# Tuning a nanobody against a HAD family hydrolase

The target is a HAD family hydrolase from a Chloroflexota bacterium: MAVAGRPAGRSGGSRIVEHRQRNILRSAPPNGARARRRAVVFDFDGTLVDSYPLIEAAFSTVMRKHALDERARALFRQSRGLPLPEQMRRVSPDLWEDLVATYRRADSRLGPAQVFRGIPTLVRTLRQRGVQLGVVSCKRRVLVETELEGIGLHRYFDVIIGYEDVSPPKPAPDPLLAAINHLELPLGSALYVGDSLVDMETGQAARVRTVLAAWGHSAEMNGEFARYRLRALRPRDLLALVDDLGPNGHQHAA

The starting nanobody, numbered sequentially rather than by an antibody scheme: QVQLVESGGGVVQPGRSLRLSCAASGFYFGISIMGWYRQAPGKQRELVASINGLGTSINYADSVKGRFTISRDNSKNTMYLQMNSLKPEDTAVYYCARNRKNFSSDPEYFSYWGQGTQVTVSS

In silico complex, binder last:
Amino acid sequence: MAVAGRPAGRSGGSRIVEHRQRNILRSAPPNGARARRRAVVFDFDGTLVDSYPLIEAAFSTVMRKHALDERARALFRQSRGLPLPEQMRRVSPDLWEDLVATYRRADSRLGPAQVFRGIPTLVRTLRQRGVQLGVVSCKRRVLVETELEGIGLHRYFDVIIGYEDVSPPKPAPDPLLAAINHLELPLGSALYVGDSLVDMETGQAARVRTVLAAWGHSAEMNGEFARYRLRALRPRDLLALVDDLGPNGHQHAA
Amino acid sequence: QVQLVESGGGVVQPGRSLRLSCAASGFYFGISIMGWYRQAPGKQRELVASINGLGTSINYADSVKGRFTISRDNSKNTMYLQMNSLKPEDTAVYYCARNRKNFSSDPEYFSYWGQGTQVTVSS
Repeated sequence: MAVAGRPAGRSGGSRIVEHRQRNILRSAPPNGARARRRAVVFDFDGTLVDSYPLIEAAFSTVMRKHALDERARALFRQSRGLPLPEQMRRVSPDLWEDLVATYRRADSRLGPAQVFRGIPTLVRTLRQRGVQLGVVSCKRRVLVETELEGIGLHRYFDVIIGYEDVSPPKPAPDPLLAAINHLELPLGSALYVGDSLVDMETGQAARVRTVLAAWGHSAEMNGEFARYRLRALRPRDLLALVDDLGPNGHQHAA
Repeated sequence: QVQLVESGGGVVQPGRSLRLSCAASGFYFGISIMGWYRQAPGKQRELVASINGLGTSINYADSVKGRFTISRDNSKNTMYLQMNSLKPEDTAVYYCARNRKNFSSDPEYFSYWGQGTQVTVSS
């Protein structure tokens, strides 16, 4: 809430009052949305960037090097959205450190994922409308930053939470709550967008309105997603959902 | 609400040391980039030092390198500035500041400020 008007008290303690009022004014939104500050927080892999083909290719290298079979791939896919070490622990409790090392070397040779069609336009449009933007990812923050810089979107984001920033990680609500808290918004003013069951569980645990990003391949995992009715088929579909956020916009995934 | 409360200022002789503290509340301190700014009489406010949430990226103004050390204790939501070998030119009001982004130390993104604590270095 912005405090209108100017402090008049310049004698004695007026410096303290002026300083606090200037801080309040500086945190006010720069344009348009004086009564309705809003945010969209995104997962990264499979939501902003089309990374799963590269993730699958890196895992194929792990399978070949360690003589793993398709049961390993099934376990890896079932754990999408969890941190890489946890995924590899599920694949093999005995070998997981070696699997992580092999994966990271393979991944480093594949280059960056491409941004999903429609995401750059969406991000710019949300920013133009004064919507604050965040990322919550199980990927390391420095890697998310590097990829966002490479696709020209880094400067639009206000908070980036990577694996190293907040514990415990997704599906715990803690990273999402930290992101929204950093933005200084009530939970009802934020939308969480992700493509995995881990993201849906994170949003539910945080009590944040959560949208399934159904524009990538992960949204084709049927059955398990059936109970999550709030979906966006294209990035631009998020615009209407953001417009629905408001003073009474406490909507939760059912 | 964001609150930043500085303490530890005072009057000291040249060559002495002071340690400033900034108690933070109302936000997730452990991910936030924090900084110390100062404003001398008749001058613009300037960045003195900044530190990222993990404490792994630290920047100093040239005028304080080697003399000042920024640090943080995330378990106490507190940032510190150890100021050694103080000079009269260090006389200023010192402000704790919070960056509105958690991943860029660009001075333009520092937008939340404490009330300040006076440091006076005089014989």

Every structure and every effect on binding described here is a computed prediction, not a measurement.

## Design 1: Phe103→Lys

Phe103, in the binder's CDR3 loop, nestles against the target's Glu145, His154 and the stretch from Phe157 to Ile160. With lysine in its place, the design comes out far behind the starting sequence in the prediction.

No reliable bound arrangement emerges. A flexible, charged chain probably cannot replace the ring's broad packing, even with acidic residues nearby. The starting sequence remains the current lead.

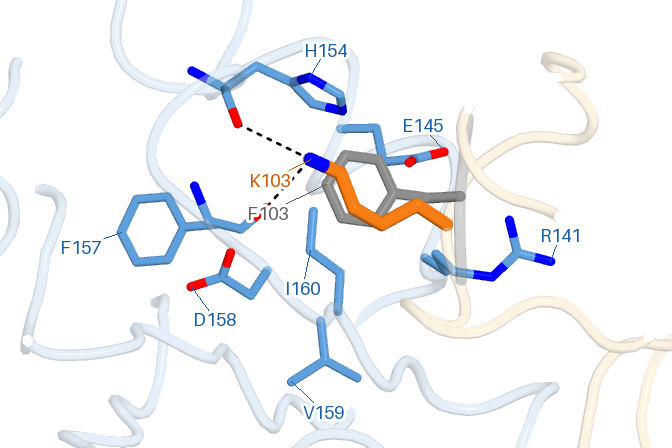
Phe103→Lys, with the old side chain in gray, the new one in orange and target residues, including Glu145, His154 and Phe157, in blue. Dashes in these pictures mark polar contacts in a single prediction; the text counts only contacts that most of the models share.

## Design 2: Tyr28→Phe

In CDR1, Tyr28 rests on the target's Ala178, while its backbone hydrogen-bonds to Asn181. Swapping it for phenylalanine leaves the prediction about level, and the current lead stays.

The binder shifts, with Phe28 keeping the backbone bond and touching the target's Val166, Ala178 and Asn181. The tyrosine hydroxyl appears dispensable.

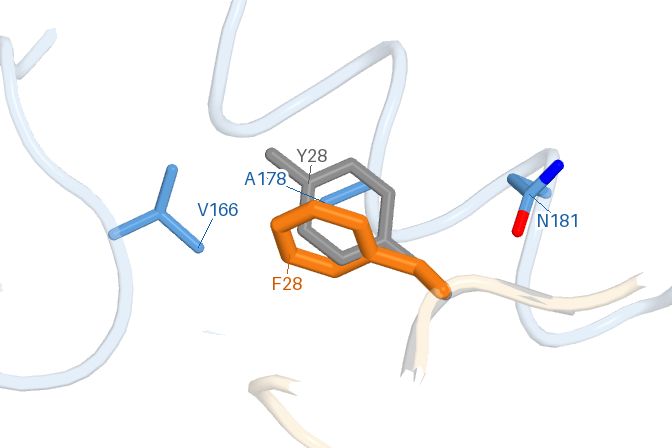
Tyr28→Phe beside the target's Val166, Ala178 and Asn181, with the old binder overlaid on the new pose.

## Design 3: Arg98→His

Arg98 in CDR3 hydrogen-bonds to both the backbone and side chain of the target's His182 and forms a salt bridge with Glu184. Histidine here comes out far behind.

The complex can no longer be modelled with confidence. Histidine is shorter and usually neutral, so it likely lacks the reach and charge for this network.

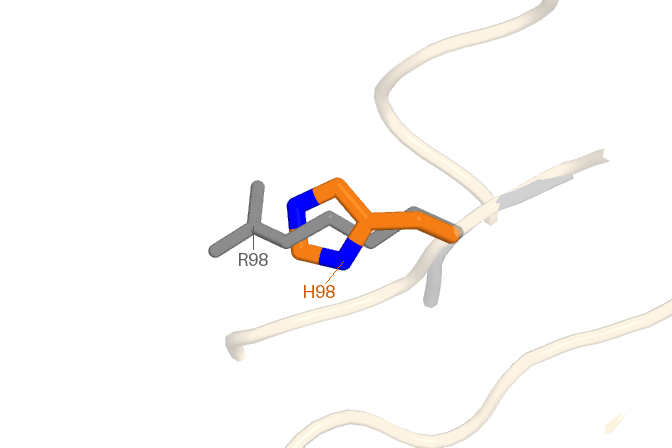
Arg98→His, with the old binder overlaid on the new pose and no target residue close enough to draw.

## Design 4: Gly30→Ser

Gly30 in CDR1 has no lasting contact with the target. Giving it a serine side chain makes little difference to the prediction, and the swap is not kept.

Although the pose moves, Ser30 finds no steady partner either. The loop seems to tolerate a small side chain here.

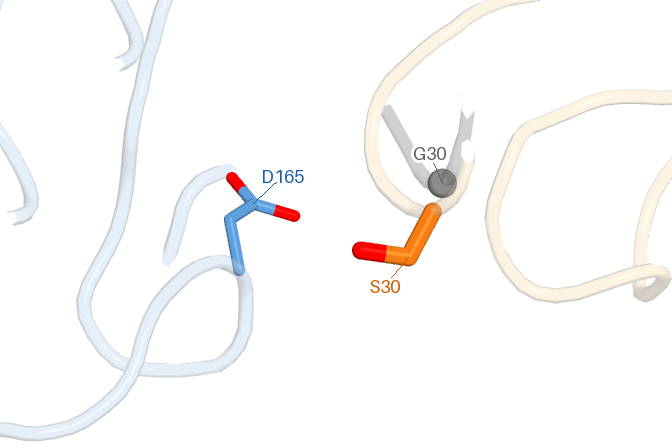
Gly30→Ser, shown with the target's Asp165.

## Design 5: Tyr28→Val and Ile31→Asn

Two CDR1 residues change together: Tyr28, which meets the target's Ala178 and Asn181, and Ile31, which lies against Ile161, Asp165, Ala178 and His182. The pair lands far behind the current lead.

No convincing pose remains. Shrinking one side chain and making the other polar plausibly strips away nonpolar packing, but this design cannot separate the two effects.

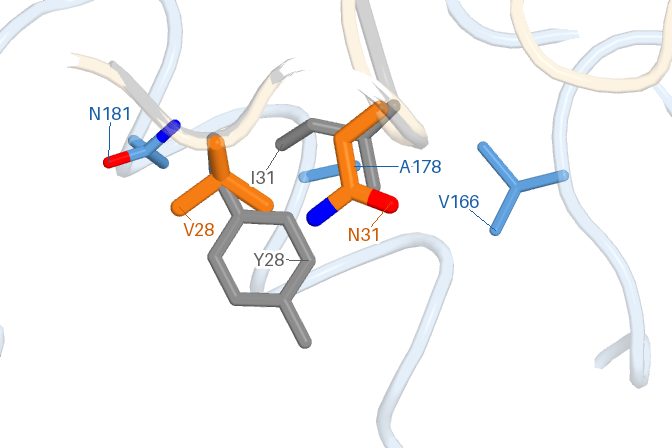
Tyr28→Val and Ile31→Asn with the target's Val166, Ala178 and Asn181, the old binder overlaid on the new pose.

## Design 6: Leu54→Tyr

Leu54 in CDR2 leans on the target's Glu164. The prediction puts the tyrosine version behind.

Tyr54 instead touches and hydrogen-bonds to the target's Asp165, and the binder repositions. The bulkier ring may fit this loop less well, at a cost the new bond does not repay.

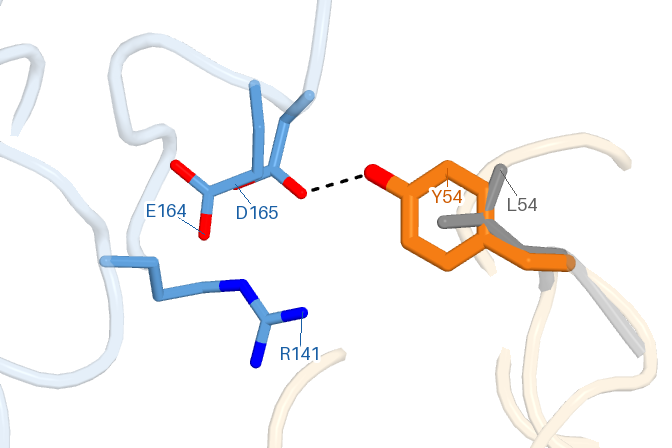
Leu54→Tyr near the target's Arg141, Glu164 and Asp165, with the old binder overlaid on the new pose.

## Design 7: Tyr112→Gln

At the end of CDR3, Tyr112 lies against the target's Glu184 and hydrogen-bonds to it. Glutamine comes out ahead in the prediction, making this design the current lead.

In an adjusted pose, Gln112 retains the hydrogen bond without the packing. A slimmer, more flexible donor may serve the carboxylate while letting the binder settle better.

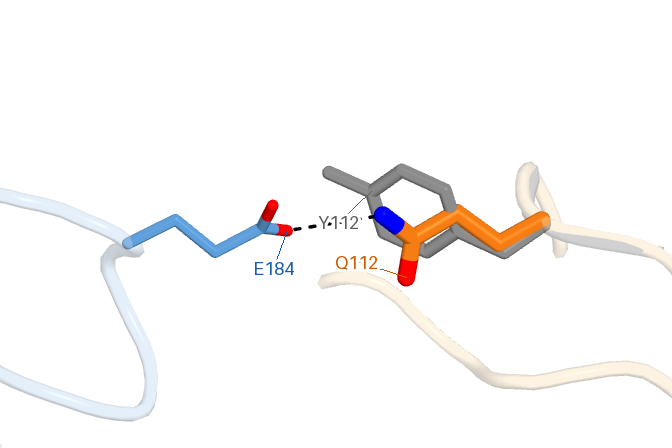
Tyr112→Gln beside the target's Glu184, with the old binder overlaid on the new pose.

## Design 8: Ile33→Phe and Ser111→Ala

Neither Ile33 in CDR1 nor Ser111 in CDR3 consistently touches the target. Swapped together, they move the design ahead, and both changes join Gln112 in the current lead.

The pose changes, yet neither new residue makes steady contact. The contacts do not explain the gain, and neither swap can be credited alone.

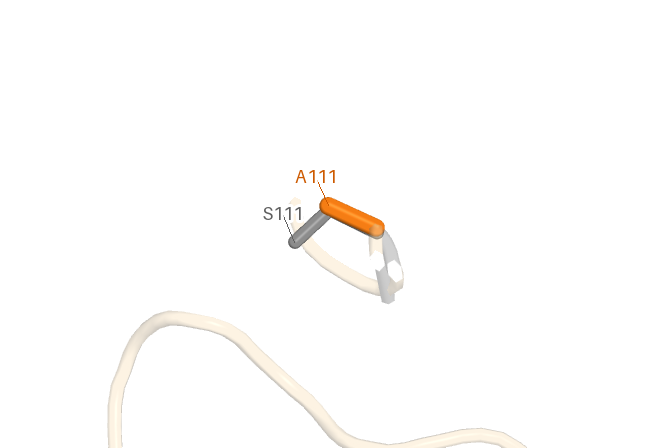
Ser111→Ala, with the old binder overlaid on the new pose and no target residue near enough to show.

## Design 9: Asn52→Asp

Asn52 in CDR2 only grazes the target's Arg141. With aspartate, the design comes out ahead and takes over as the current lead.

Asp52 forms a salt bridge with Arg141 as the binder shifts. Since the old and new side chains are nearly the same size, the added negative charge is the likely reason.

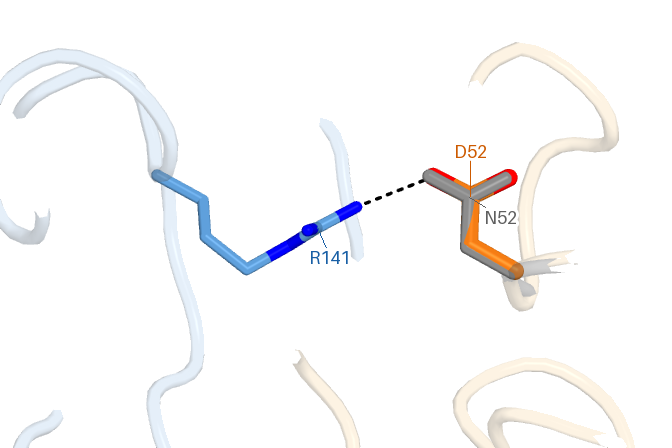
Asn52→Asp beside the target's Arg141, with the old binder overlaid on the new pose.

## Design 10: Tyr109→Ala

Tyr109 in CDR3 has no regular partner on the target. Trimming it to alanine sets the design behind in the prediction.

Ala109 has none either, though the pose moves, so direct contacts offer no explanation. Perhaps so small a side chain supports the loop's shape less well.

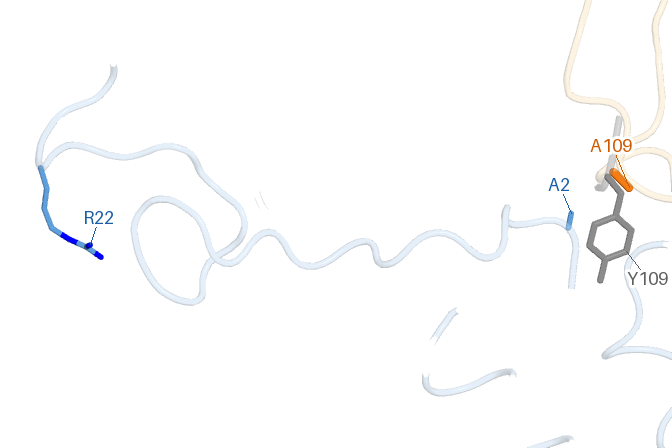
Tyr109→Ala, shown with the target's Ala2 and Arg22.

## Design 11: Phe103→Asn

In the current lead, Phe103 still covers the target's Glu145, His154 and Phe157 to Ile160. Asparagine comes out behind.

In a shifted pose, Asn103 touches His154 and Ile160 and hydrogen-bonds to the backbone of Phe157. The binder's Lys101 loses its own bond to that backbone, while Asn102 gains a backbone-to-backbone bond with the target's Asp158. These polar links apparently cannot replace the ring's packing, echoing the lysine result.

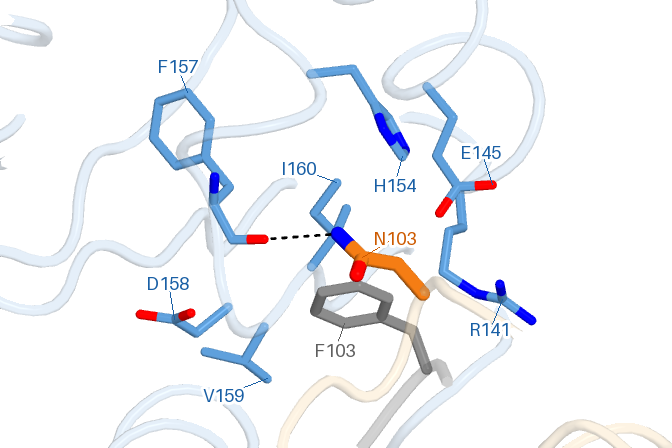
Phe103→Asn among target residues including His154, Phe157, Asp158 and Ile160.

## Design 12: Tyr28→Phe and Asp52→Asn

Tyr28 now rests on the target's Val166 as well as Ala178, and Asp52 pairs with Arg141. Changing both leaves the design behind the current lead.

The binder moves, with Phe28 touching Ala178 and Asn181 and keeping its backbone bond, while Asn52 merely brushes Arg141. The lost salt bridge is the likelier cause, since Tyr28→Phe alone is neutral in design 2 and Asn52→Asp alone helps in design 9.

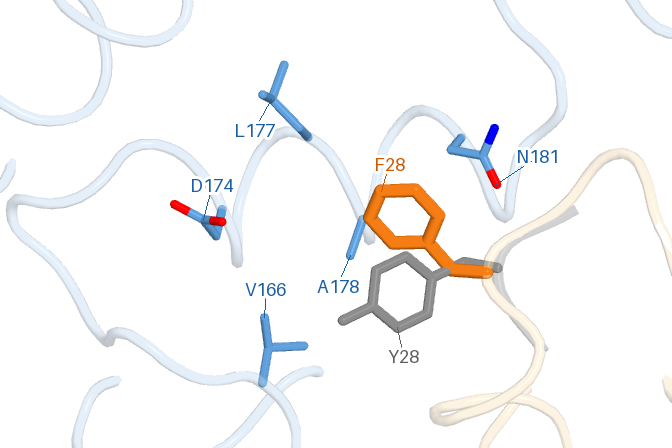
Tyr28→Phe among target residues including Val166, Ala178 and Asn181.

## Design 13: Arg98→Gln and Phe103→Ile

Arg98 engages the target's His182 and Glu184, while Phe103 occupies the patch around His154 and Phe157. This double swap comes out far behind.

The prediction yields no trustworthy complex. Glutamine lacks arginine's charge and isoleucine lacks the flat ring, so either loss, or both, could be responsible.

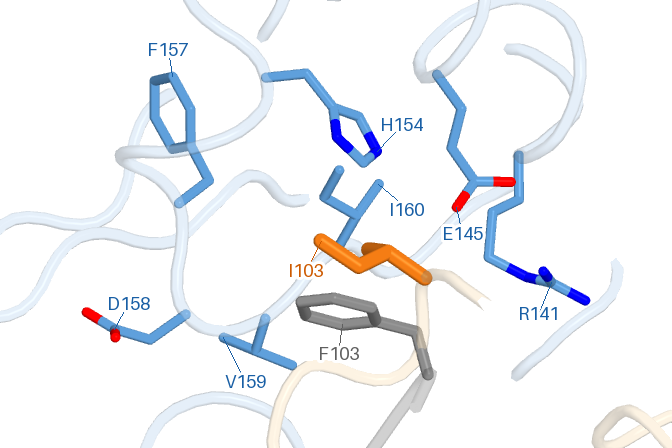
Phe103→Ile among target residues including Glu145, His154 and Phe157.

## Design 14: Tyr109→Thr

Tyr109, which makes no sustained target contact, becomes threonine. The result is roughly a tie, so the current lead keeps tyrosine.

The pose shifts without giving Thr109 a steady partner. A ring seems unnecessary here, and threonine's branched, polar side chain may support the loop in a way alanine does not.

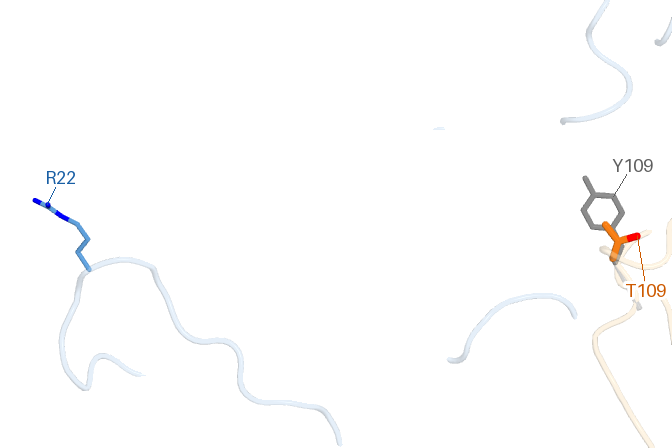
Tyr109→Thr, shown with the target's Arg22.

## Design 15: Asp106→Ala

Asp106 is another CDR3 residue without a stable target contact. Alanine comes out neither ahead nor behind and is not carried forward.

Ala106 also stays unengaged as the binder moves, suggesting that the charge here matters little to predicted binding.

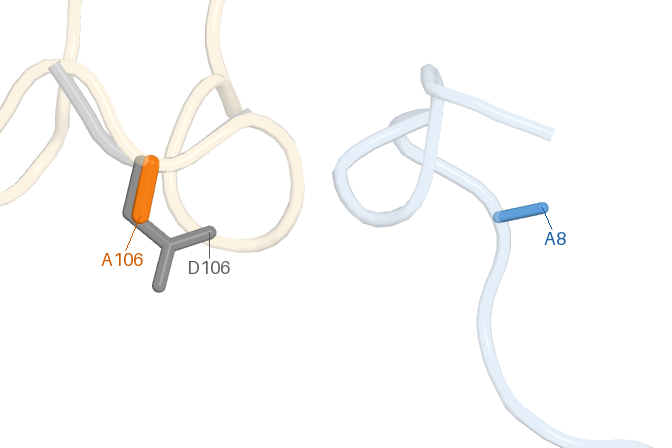
Asp106→Ala, shown with the target's Ala8.

## Design 16: Tyr28→Asn

Tyr28 lies against the target's Val166 and Ala178, with its backbone bonded to Asn181. In the prediction, asparagine falls far behind.

The backbone bond survives in the altered pose, but the packing disappears. Given that phenylalanine alone is tolerated, what probably matters is a large ring covering these nonpolar side chains.

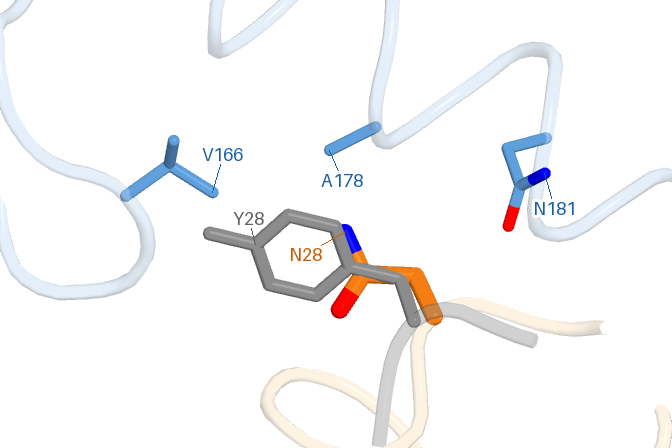
Tyr28→Asn beside the target's Val166, Ala178 and Asn181.

## Design 17: Arg100→Thr

Arg100 in CDR3 forms a salt bridge with the target's Asp158, sits near the like-charged Arg127 and bonds through its backbone to His182. The threonine design comes out behind.

Thr100 keeps only the backbone bond, the pose shifts, and the binder's Lys101 no longer rests on Asp158. Losing the hold on that aspartate seems to outweigh any relief from charge repulsion.

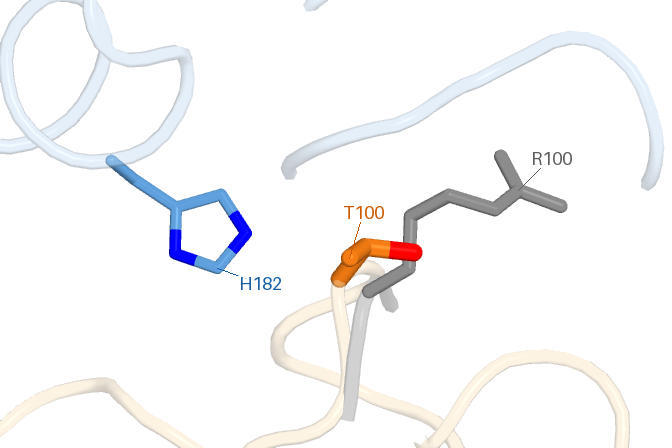
Arg100→Thr near the target's His182, with the old binder overlaid on the new pose.

## The overall best design

Design 9 is the best, carrying Ile33→Phe, Asn52→Asp, Ser111→Ala and Tyr112→Gln. It comes out far ahead of the start in the prediction, and its interface is modelled with confidence.

Its sequence: QVQLVESGGGVVQPGRSLRLSCAASGFYFGISFMGWYRQAPGKQRELVASIDGLGTSINYADSVKGRFTISRDNSKNTMYLQMNSLKPEDTAVYYCARNRKNFSSDPEYFAQWGQGTQVTVSS

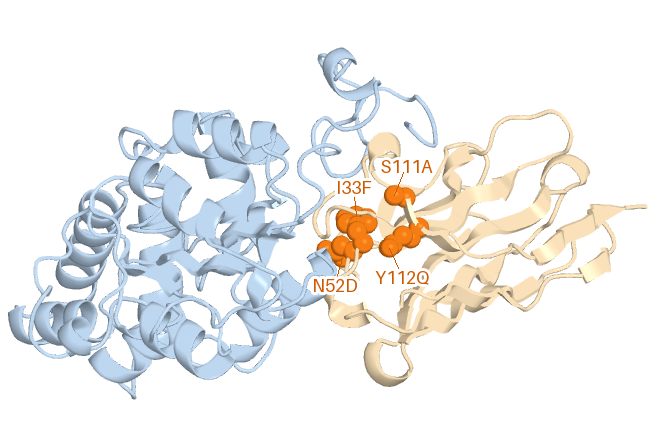
The whole final complex, with the target pale blue, the binder pale orange and side chains that differ from the start as orange spheres.

## What this target wants from a binder

The predictions favor aromatic rings at two binder positions: phenylalanine at 103, against the target's His154 and Phe157 to Ile160, and tyrosine or phenylalanine at 28, over Val166 and Ala178. The binder's Ile31 adds packing, and Lys101 and Asn102 bond to the target's backbone, though none of these is tested alone.

They also favor matched charges: binder Arg98 with target Glu184, Arg100 with Asp158, and Asp52 with Arg141. Elsewhere on the binder, glutamine at 112 and leucine at 54 are each preferred to tyrosine, while Phe33 and Ala111 are supported only as a pair.

The swaps to avoid, by these predictions, trade either ring for a polar chain, break those salt bridges or cut position 109 down to alanine. A new hydrogen bond is no guarantee of better predicted binding when it costs existing packing.